# Reshaping a nanobody against a bacterial immunity protein

The target is immunity protein 10 of a polymorphic toxin system from Pseudomonadota.

Target sequence: MMTYDLYGVECLNLVSAKAQIEALAGILFEERDSTYHGGVYYLYGDNSSEHFVLKNNIDPYDGEPVEQEFSDYPVLLYVNATGRSLELMEILKRKAGFSLLRHEVF

Starting nanobody (VHH), numbered sequentially along the chain: QVQLQESGGGLVQAGGSLRLSCKASGILSNLRYITWYRQAPGKERELVALIMDDGTTDTVDSVKGRFTISRDNVQNTVYLEMNNLKPEDTAVYYCNAGDKRTRTEYWGQGTQVTVSS

This is the structural model for those sequences.
Amino acid sequence: MMTYDLYGVECLNLVSAKAQIEALAGILFEERDSTYHGGVYYLYGDNSSEHFVLKNNIDPYDGEPVEQEFSDYPVLLYVNATGRSLELMEILKRKAGFSLLRHEVF
Amino acid sequence: QVQLQESGGGLVQAGGSLRLSCKASGILSNLRYITWYRQAPGKERELVALIMDDGTTDTVDSVKGRFTISRDNVQNTVYLEMNNLKPEDTAVYYCNAGDKRTRTEYWGQGTQVTVSS
Repeated sequence: MMTYDLYGVECLNLVSAKAQIEALAGILFEERDSTYHGGVYYLYGDNSSEHFVLKNNIDPYDGEPVEQEFSDYPVLLYVNATGRSLELMEILKRKAGFSLLRHEVF
Repeated sequence: QVQLQESGGGLVQAGGSLRLSCKASGILSNLRYITWYRQAPGKERELVALIMDDGTTDTVDSVKGRFTISRDNVQNTVYLEMNNLKPEDTAVYYCNAGDKRTRTEYWGQGTQVTVSS
């Protein structure tokens, strides 16, 4: 089973969130830039396997939240297609203080 | 502010069953998630089970098939049904919840589960 988790990040700095996740989860993000993702964002992995997307919750063109229901969170972390959801949840939710917003099992 | 209170812990023989309760002082639907954690002596607290506001549940591999998390929105209570208990399940069990609106996390005080061989 593959799981898709969404976390809200209340640290106001995308770069700080990147560094914290890299240290705690033992991964390295690649910086990307895309109009679809609201400018600069961070990617680990690829669509064929587990992949993380870290981005701002604001579209720079119109100022609307990417996740409307969670507009109060300035930074979003997507943990996609993971087989280790609950292990990562301990790291991200409990140790890093990220807010778990969505947990979907496919 | 939501208060969480665990109950239902105790001493049980290996292979036995217990049902833990986590009663919330507020409406469960105002919570994003409820989780059960456990902490054995000298060890770090570990996540055991999760229930989301949409009813989706999950459990860690070590208890999968033995533990079931559920909720009763009328009684504002979340349950952890533990079957086929093993000595390594001995721990203090805590419930934890995240508030949808305030982003506050709440913790209960814990309930002791002891499984004897």

Every structure and every change in binding described here is a computer prediction, not a measurement.

## Target K93 and the neighbouring strand

The first trial makes the swap E105L in the binder's CDR3, where E105 forms a salt bridge with target K93. Predicted binding drops sharply, so the starting design remains the baseline, the best design so far. Leucine's contacts are unknown, because the variant cannot be placed reliably on the target. The likely cost is the loss of a negative charge facing the lysine.

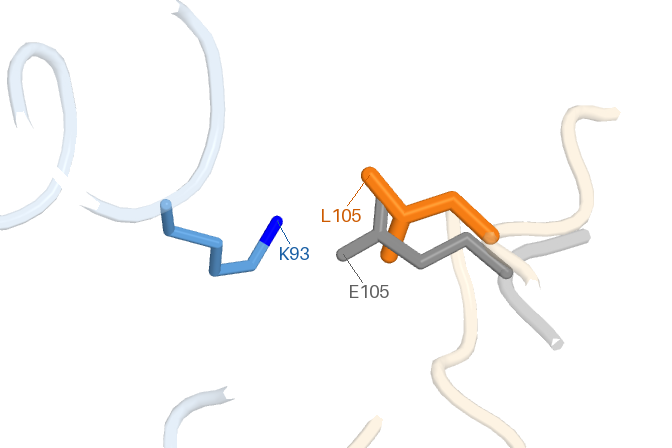
E105L beside target K93, overlaid on the baseline's pose, with the old side chain gray, the new one orange and the target blue. These views use one predicted model apiece and draw its polar contacts as dashes; the description keeps to bonds found in a majority of the models.

Trial 2 combines R32I in CDR1 with M52T in CDR2. Binder R32 rests against target F70 and L101, while M52 lies along target strand residues L100, R102 and H103. Relative to the baseline, the pair is predicted to bind far worse. No dependable pose emerges. Both swaps replace a long, flexible side chain with a short, branched one that may not reach the strand, though either could be responsible.

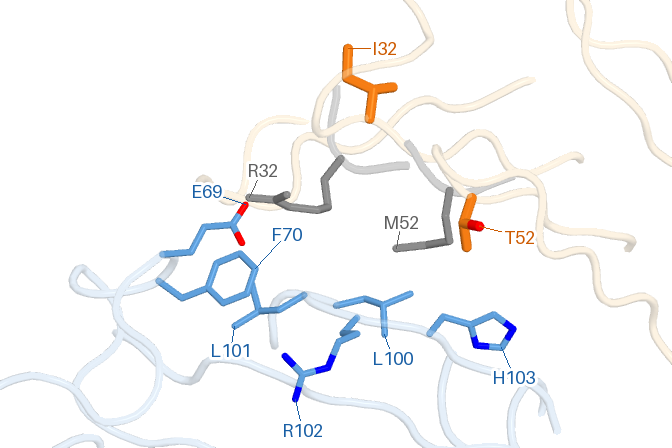
R32I and M52T with target F70, L100, L101, R102 and H103.

Trial 3 applies E105D to the binder glutamate that pairs with target K93. Versus the baseline, this variant is predicted to be the stronger binder, and E105D is carried forward. Aspartate keeps the salt bridge, while binder Y33 gains contact with target M89 and binder L50 with target L86. The same charge on a shorter side chain may let the binder settle closer to the target's helix.

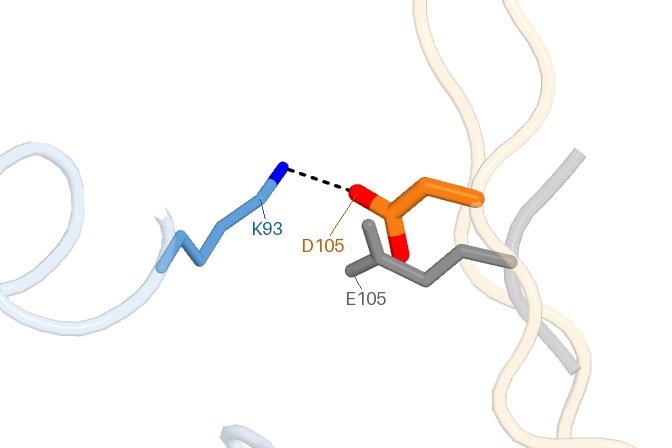
E105D beside target K93.

## The acidic loops and the middle of the interface

Trial 4 makes the CDR3 swap R103I. Binder R103 reaches into the target's loops, forming salt bridges with E10 and D72 and a hydrogen bond to Y73. The computed affinity trails that of the baseline, so arginine stays. Isoleucine lies against target G97 instead, and this nonpolar contact seems a poor substitute for pairing with the acidic side chains.

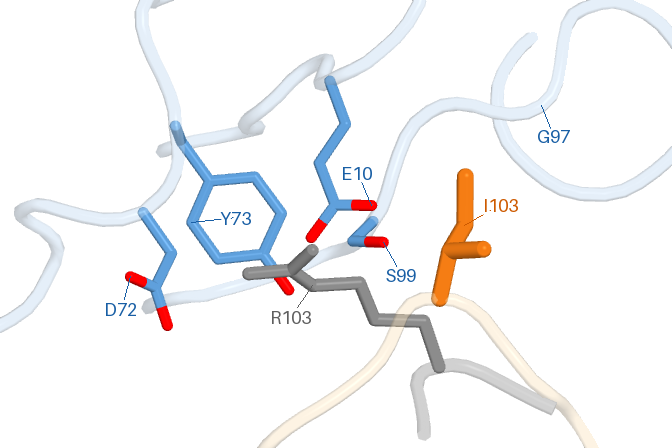
R103I with target E10, D72, Y73 and G97.

Trial 5 pairs Y33N with N96Q. Binder Y33 sits against target M89, K93 and L100, and binder N96 hydrogen-bonds to that same lysine. With these swaps, modelled binding falls steeply. Q96 keeps the hydrogen bond, but N33 only grazes target K93. Binder D105 also loses its salt bridge, and binder L50 parts from target L86. The aromatic ring may support the packing around it, although the longer glutamine could also disturb the lysine.

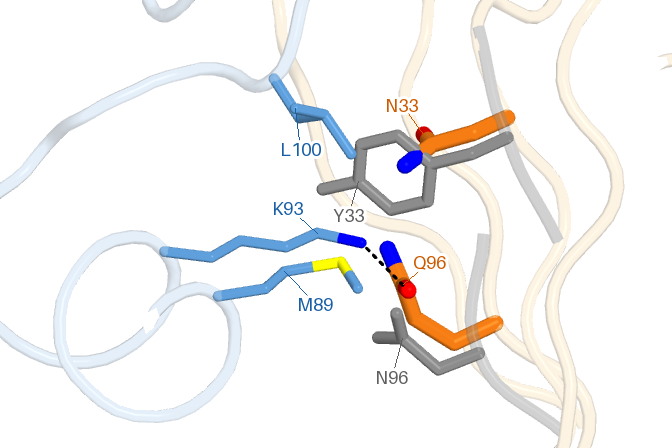
Y33N and N96Q with target M89, K93 and L100.

Trial 6 combines T56V with N96T. Binder T56 lightly brushes target H103 and V105, while binder N96 has its hydrogen bond to target K93. The pair is predicted to bind better than the baseline, and both swaps join E105D.

V56 makes the same glancing contacts as threonine, and T96 has no lasting contact with the target. Elsewhere, binder L47 gains contact with target E90, while binder V60 leaves target L86. These changes do not clearly explain the gain or show which swap supplies it, but the hydrogen bond from position 96 appears dispensable.

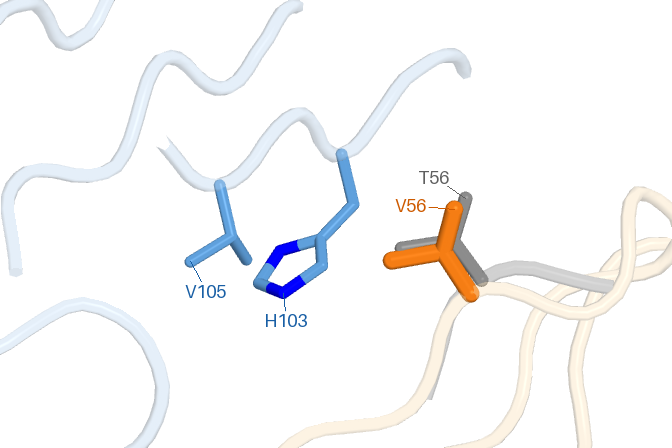
T56V beside target H103 and V105.

## Around target L86, L101 and H103

Trial 7 changes adjacent CDR2 residues with T57I and D58K. Binder T57 just reaches target V105, whereas D58 sits against target L86 and H103 and hydrogen-bonds to the histidine. Versus the baseline, the variant is expected to be a much weaker binder. Its position on the target is uncertain. Lysine reverses aspartate's charge and cannot accept a hydrogen bond, which may spoil the pairing with target H103, though T57I could contribute.

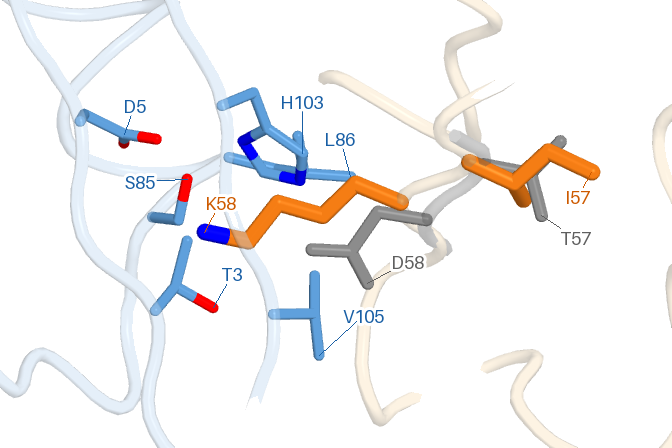
T57I and D58K overlaid on the baseline's pose, with target L86, H103 and V105.

Trial 8 introduces D58F and D105F, at the binder's hydrogen bond to target H103 and its salt bridge with target K93, respectively. The predicted affinity falls far short of the baseline's. There is no trustworthy pose from which to read new contacts. Phenylalanine is bulky and can reproduce neither polar interaction, so either swap is a plausible cause.

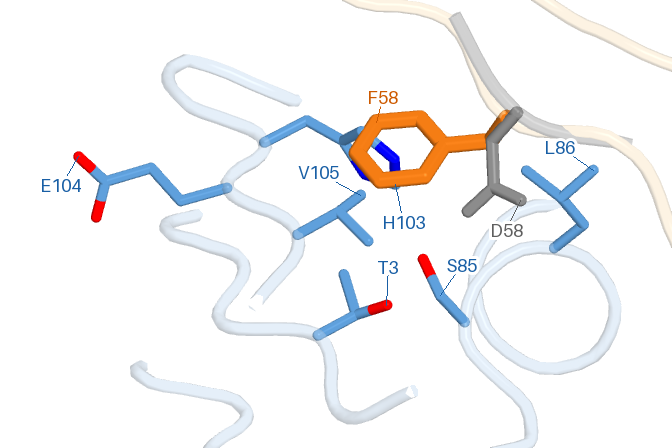
D58F overlaid on the baseline's pose, with target S85, L86, H103 and V105.

Trial 9 tests R32S with T59V. In this baseline, binder R32 leans on target L101, and binder T59 skims target L86. Computed binding drops a long way. V59 still skims the leucine, but S32 makes no persistent contact with the target. Lost reach at position 32 is the more visible explanation, although the trial does not separate the swaps.

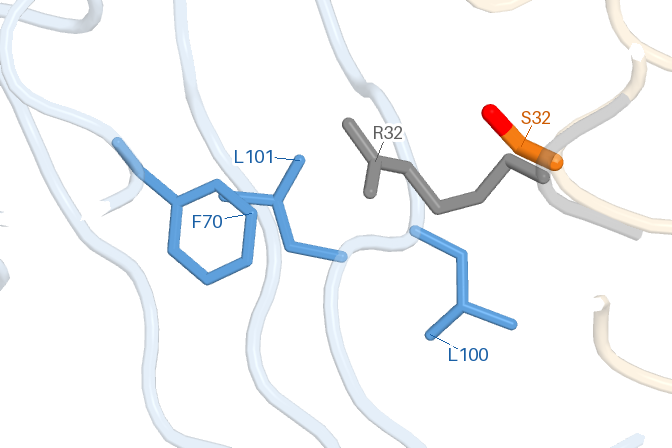
R32S with target F70, L100 and L101.

Trial 10 brings together D58N and R103K. Binder D58 contacts target L86 and H103, and binder R103 engages target E10, D72 and Y73. Relative to the baseline, the pair is predicted to bind about the same, and the baseline is unchanged.

N58 preserves both the packing and the hydrogen bond to the histidine. K103 keeps the salt bridges and hydrogen-bonds to the backbone of target D72 in place of Y73. Unless opposing effects cancel, this suggests that position 58 needs a small hydrogen-bonding group more than a charge, and that position 103 accepts either positive side chain.

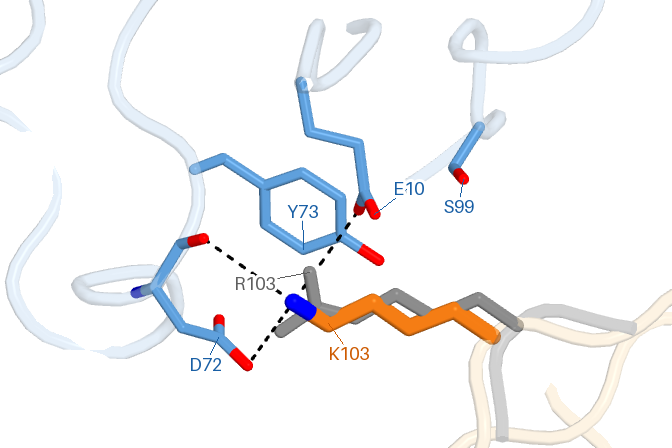
R103K with target E10, D72 and Y73.

Trial 11 couples T35K with D58G. Binder T35 sits at the fringe of target M89, while D58 lies against target L86 and bonds to target H103. The variant is modelled as a far weaker binder than the baseline. It settles into no convincing pose. Glycine removes the side chain that meets the histidine, and lysine puts a long, charged group near a hydrophobic patch. Either could unsettle the interface.

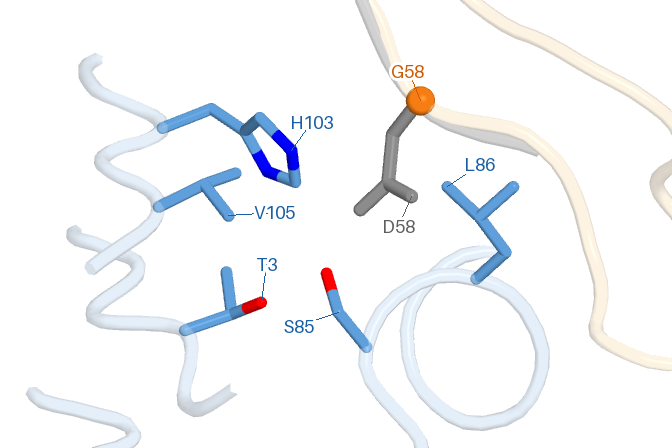
D58G overlaid on the baseline's pose, with target L86, H103 and V105.

## The hydrophobic patch at target M89 and L100

Trial 12 makes the swaps Y33F and M52Q. Binder Y33 now covers target M89 and L100 and hydrogen-bonds to target K93, while binder M52 follows the strand at target L100, R102 and H103. The expected affinity lies far below that of the baseline. The new contacts cannot be assigned with confidence. Phenylalanine lacks tyrosine's hydroxyl, and glutamine is more polar than methionine, so keeping roughly the same shapes seems insufficient here.

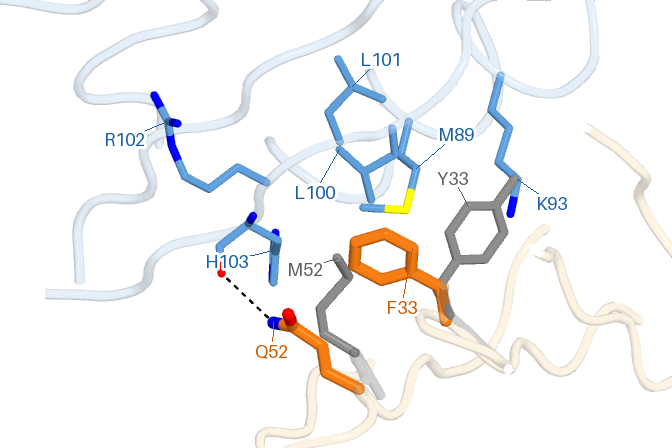
Y33F and M52Q with target M89, K93, L100, R102 and H103.

Trial 13 combines L50V and R103V. Binder L50 nestles among target L86, M89, L100 and H103, and binder R103 pairs with target E10 and D72. Given these swaps, predicted binding declines sharply. V50 only brushes target L86 and H103. V103 touches target E10, G97, F98 and S99 but forms no salt bridge. Looser central packing and the missing charge may both contribute.

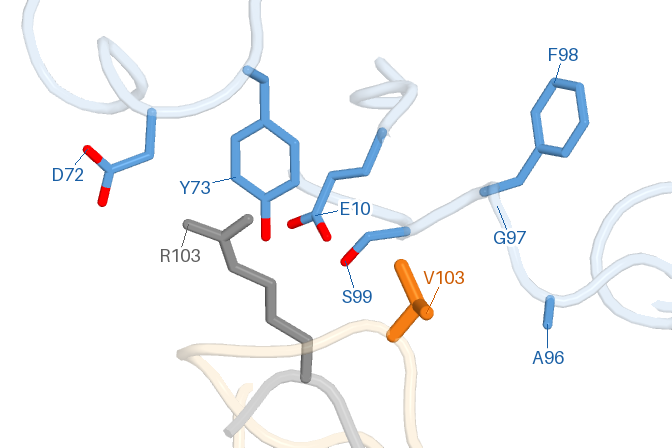
R103V with target E10, D72, G97, F98 and S99.

Trial 14 pairs Y33S with L50Y. Both original binder residues contact target M89 and L100, with Y33 also bonding to target K93 and L50 also meeting target L86 and H103. Compared with the baseline, the pair is predicted to bind much worse. The binder adopts a different pose, in which S33 hydrogen-bonds to target H37 and the backbone of target Y36, and Y50 rests on that tyrosine. Removing bulk at one position and adding it at the other probably spoils the fit to the original patch.

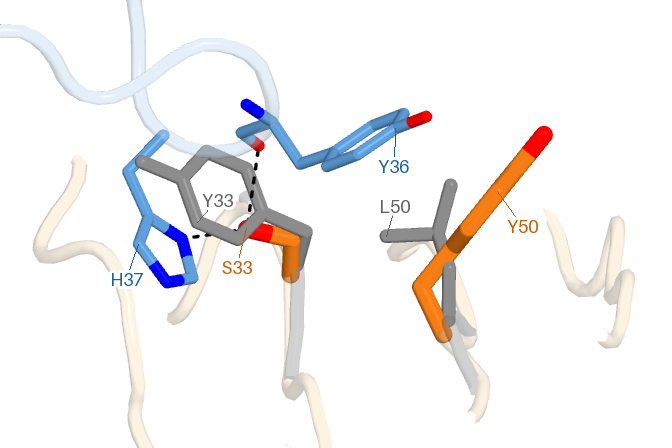
Y33S and L50Y with target Y36 and H37, with the baseline binder overlaid on the variant's pose.

Trial 15 tests Y33L alone, replacing the binder ring that touches target M89 and L100 and bonds to target K93. Versus the baseline, this is the weaker binder in the prediction. L33 contacts only target K93. Binder L50 loses target L86 and L100, and binder L47 loses target E90. New contacts from binder Y37 to target E90 and from binder V56 to target H103 evidently do not compensate. A hydrophobic side chain alone seems unable to replace tyrosine's broad ring and polar tip.

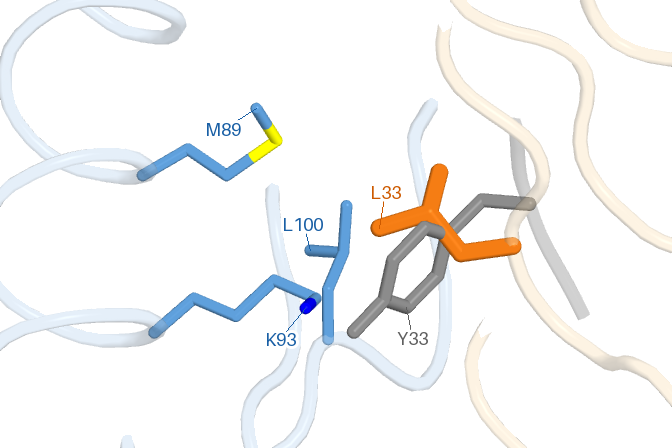
Y33L with target M89, K93 and L100.

## CDR3 beside target E10, D72 and S99

Trial 16 applies R103Q to the binder arginine that engages target E10, D72 and Y73. The modelled affinity trails the baseline's by a wide margin. No reliable placement is found. Glutamine is fairly long and can form hydrogen bonds, but it is neutral. Together with R103I, this points to positive charge as the important property at this position.

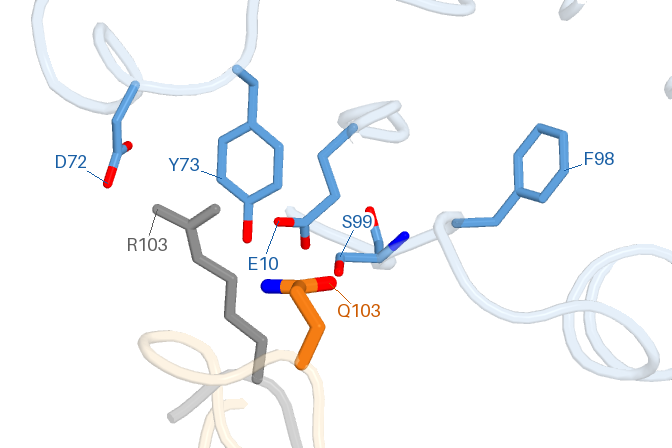
R103Q overlaid on the baseline's pose, with target E10, D72 and Y73.

Trial 17 combines G98L with R103K. Binder G98 has no stable target contact, and binder R103 holds the salt bridges to target E10 and D72. Predicted binding rises, and both swaps enter the baseline.

L98 now lies against target S99, while K103 retains the salt bridges and hydrogen-bonds to the backbone of target D72. Binder R32 regains target F70 and binder V60 regains target L86, although binder Y37 loses contact with target E90. R103K brings no gain alongside D58N in trial 10, so leucine filling unused space is a plausible explanation, but neither swap is tested alone.

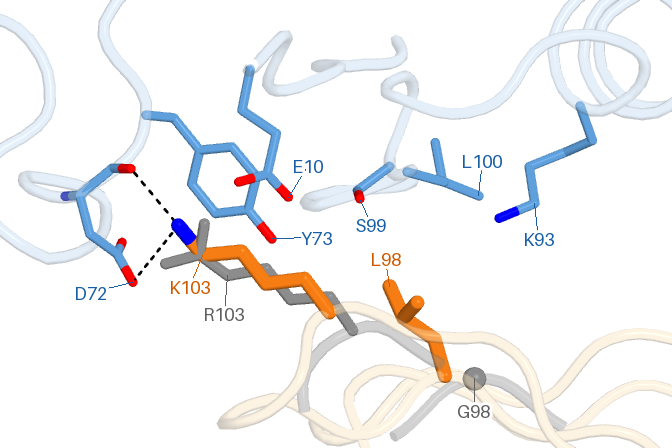
G98L and R103K with target E10, D72, Y73 and S99.

## CDR1 and CDR2 along the target strand

Trial 18 introduces L50W and M52K. Binder L50 and M52 share target L100 and H103, with the leucine also touching target L86 and M89 and the methionine target R102. Relative to the baseline, the pair is computed to bind far worse. The pose changes, putting W50 against target Y61 and K52 in salt bridges with target D59 and D62. The original site may have no room for tryptophan, or may repel a lysine placed near target R102.

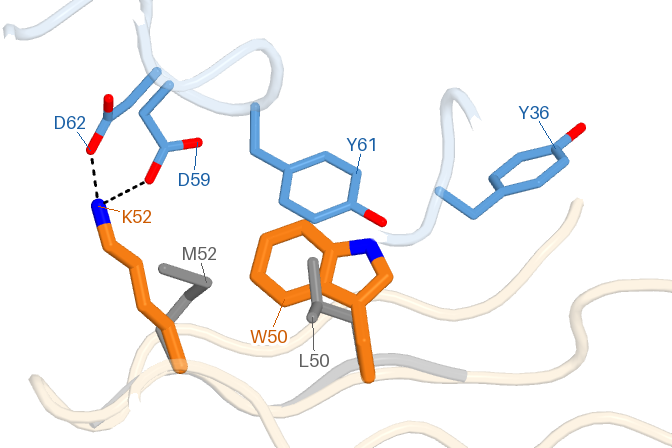
L50W and M52K with target D59, Y61 and D62, with the baseline binder overlaid on the variant's pose.

Trial 19 makes the swap R32F, where the binder's arginine lies against target F70 and L101. The variant is predicted to be a much weaker binder than the baseline. F32 keeps those contacts and adds target Y73, but binder L50 pulls away from target L86 and L100. The local contacts do not explain the loss. One possibility is that a rigid ring at the edge shifts the binder enough to loosen the centre.

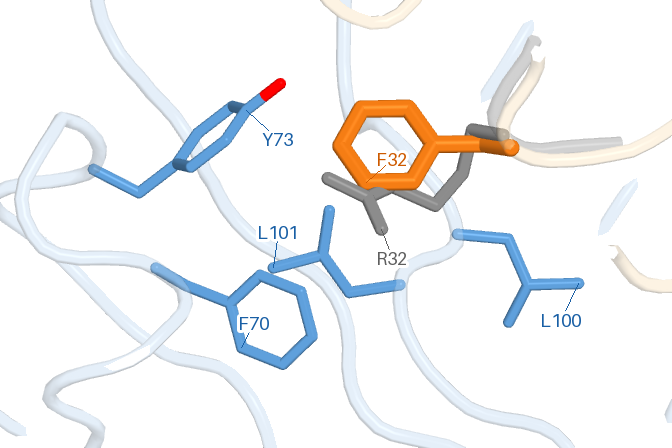
R32F with target F70, Y73, L100 and L101.

## The interface as a whole

The best design comes from trial 17 and carries T56V, N96T, G98L, R103K and E105D. It is predicted to bind far better than the starting nanobody, with a confidently modelled interface.

Final sequence: QVQLQESGGGLVQAGGSLRLSCKASGILSNLRYITWYRQAPGKERELVALIMDDGVTDTVDSVKGRFTISRDNVQNTVYLEMNNLKPEDTAVYYCTALDKRTKTDYWGQGTQVTVSS

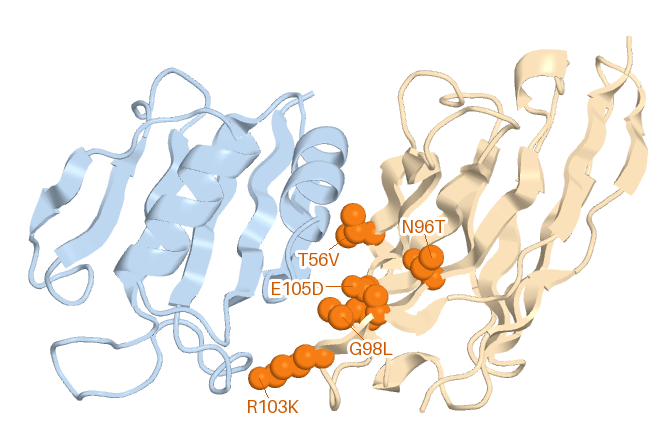
The whole final complex, with the target pale blue, the binder pale orange and the side chains that differ from the start as orange spheres.

At the centre, the predictions favor keeping binder Y33, L50 and M52 over the surface formed by target L86, M89, L100 and H103, with framework residues L47 and V60 against the helix. Tyrosine supplies both a ring and a hydrogen bond, while leucine and methionine supply moderate hydrophobic bulk. Every variant that changes 33, 50 or 52 fares worse, though the evidence for 50 and 52 comes only from paired swaps.

Around that centre, they favor matched charges: lysine or arginine at binder 103 facing target E10 and D72, and an acid at binder 105 facing target K93, with aspartate preferred to glutamate. Binder 58 appears to suit aspartate or asparagine, which hydrogen-bond to target H103, and binder 32 does best with its long, flexible arginine. Binder V56, T96 and L98 belong to favorable pairs, but their individual value is unresolved.

The predictions argue against neutral residues at binder 103 or 105, against glycine, lysine or phenylalanine at 58 in the combinations tried, and against shrinking, enlarging or charging the central side chains. They also give no reward for a new contact at the edge when the central packing loosens with it.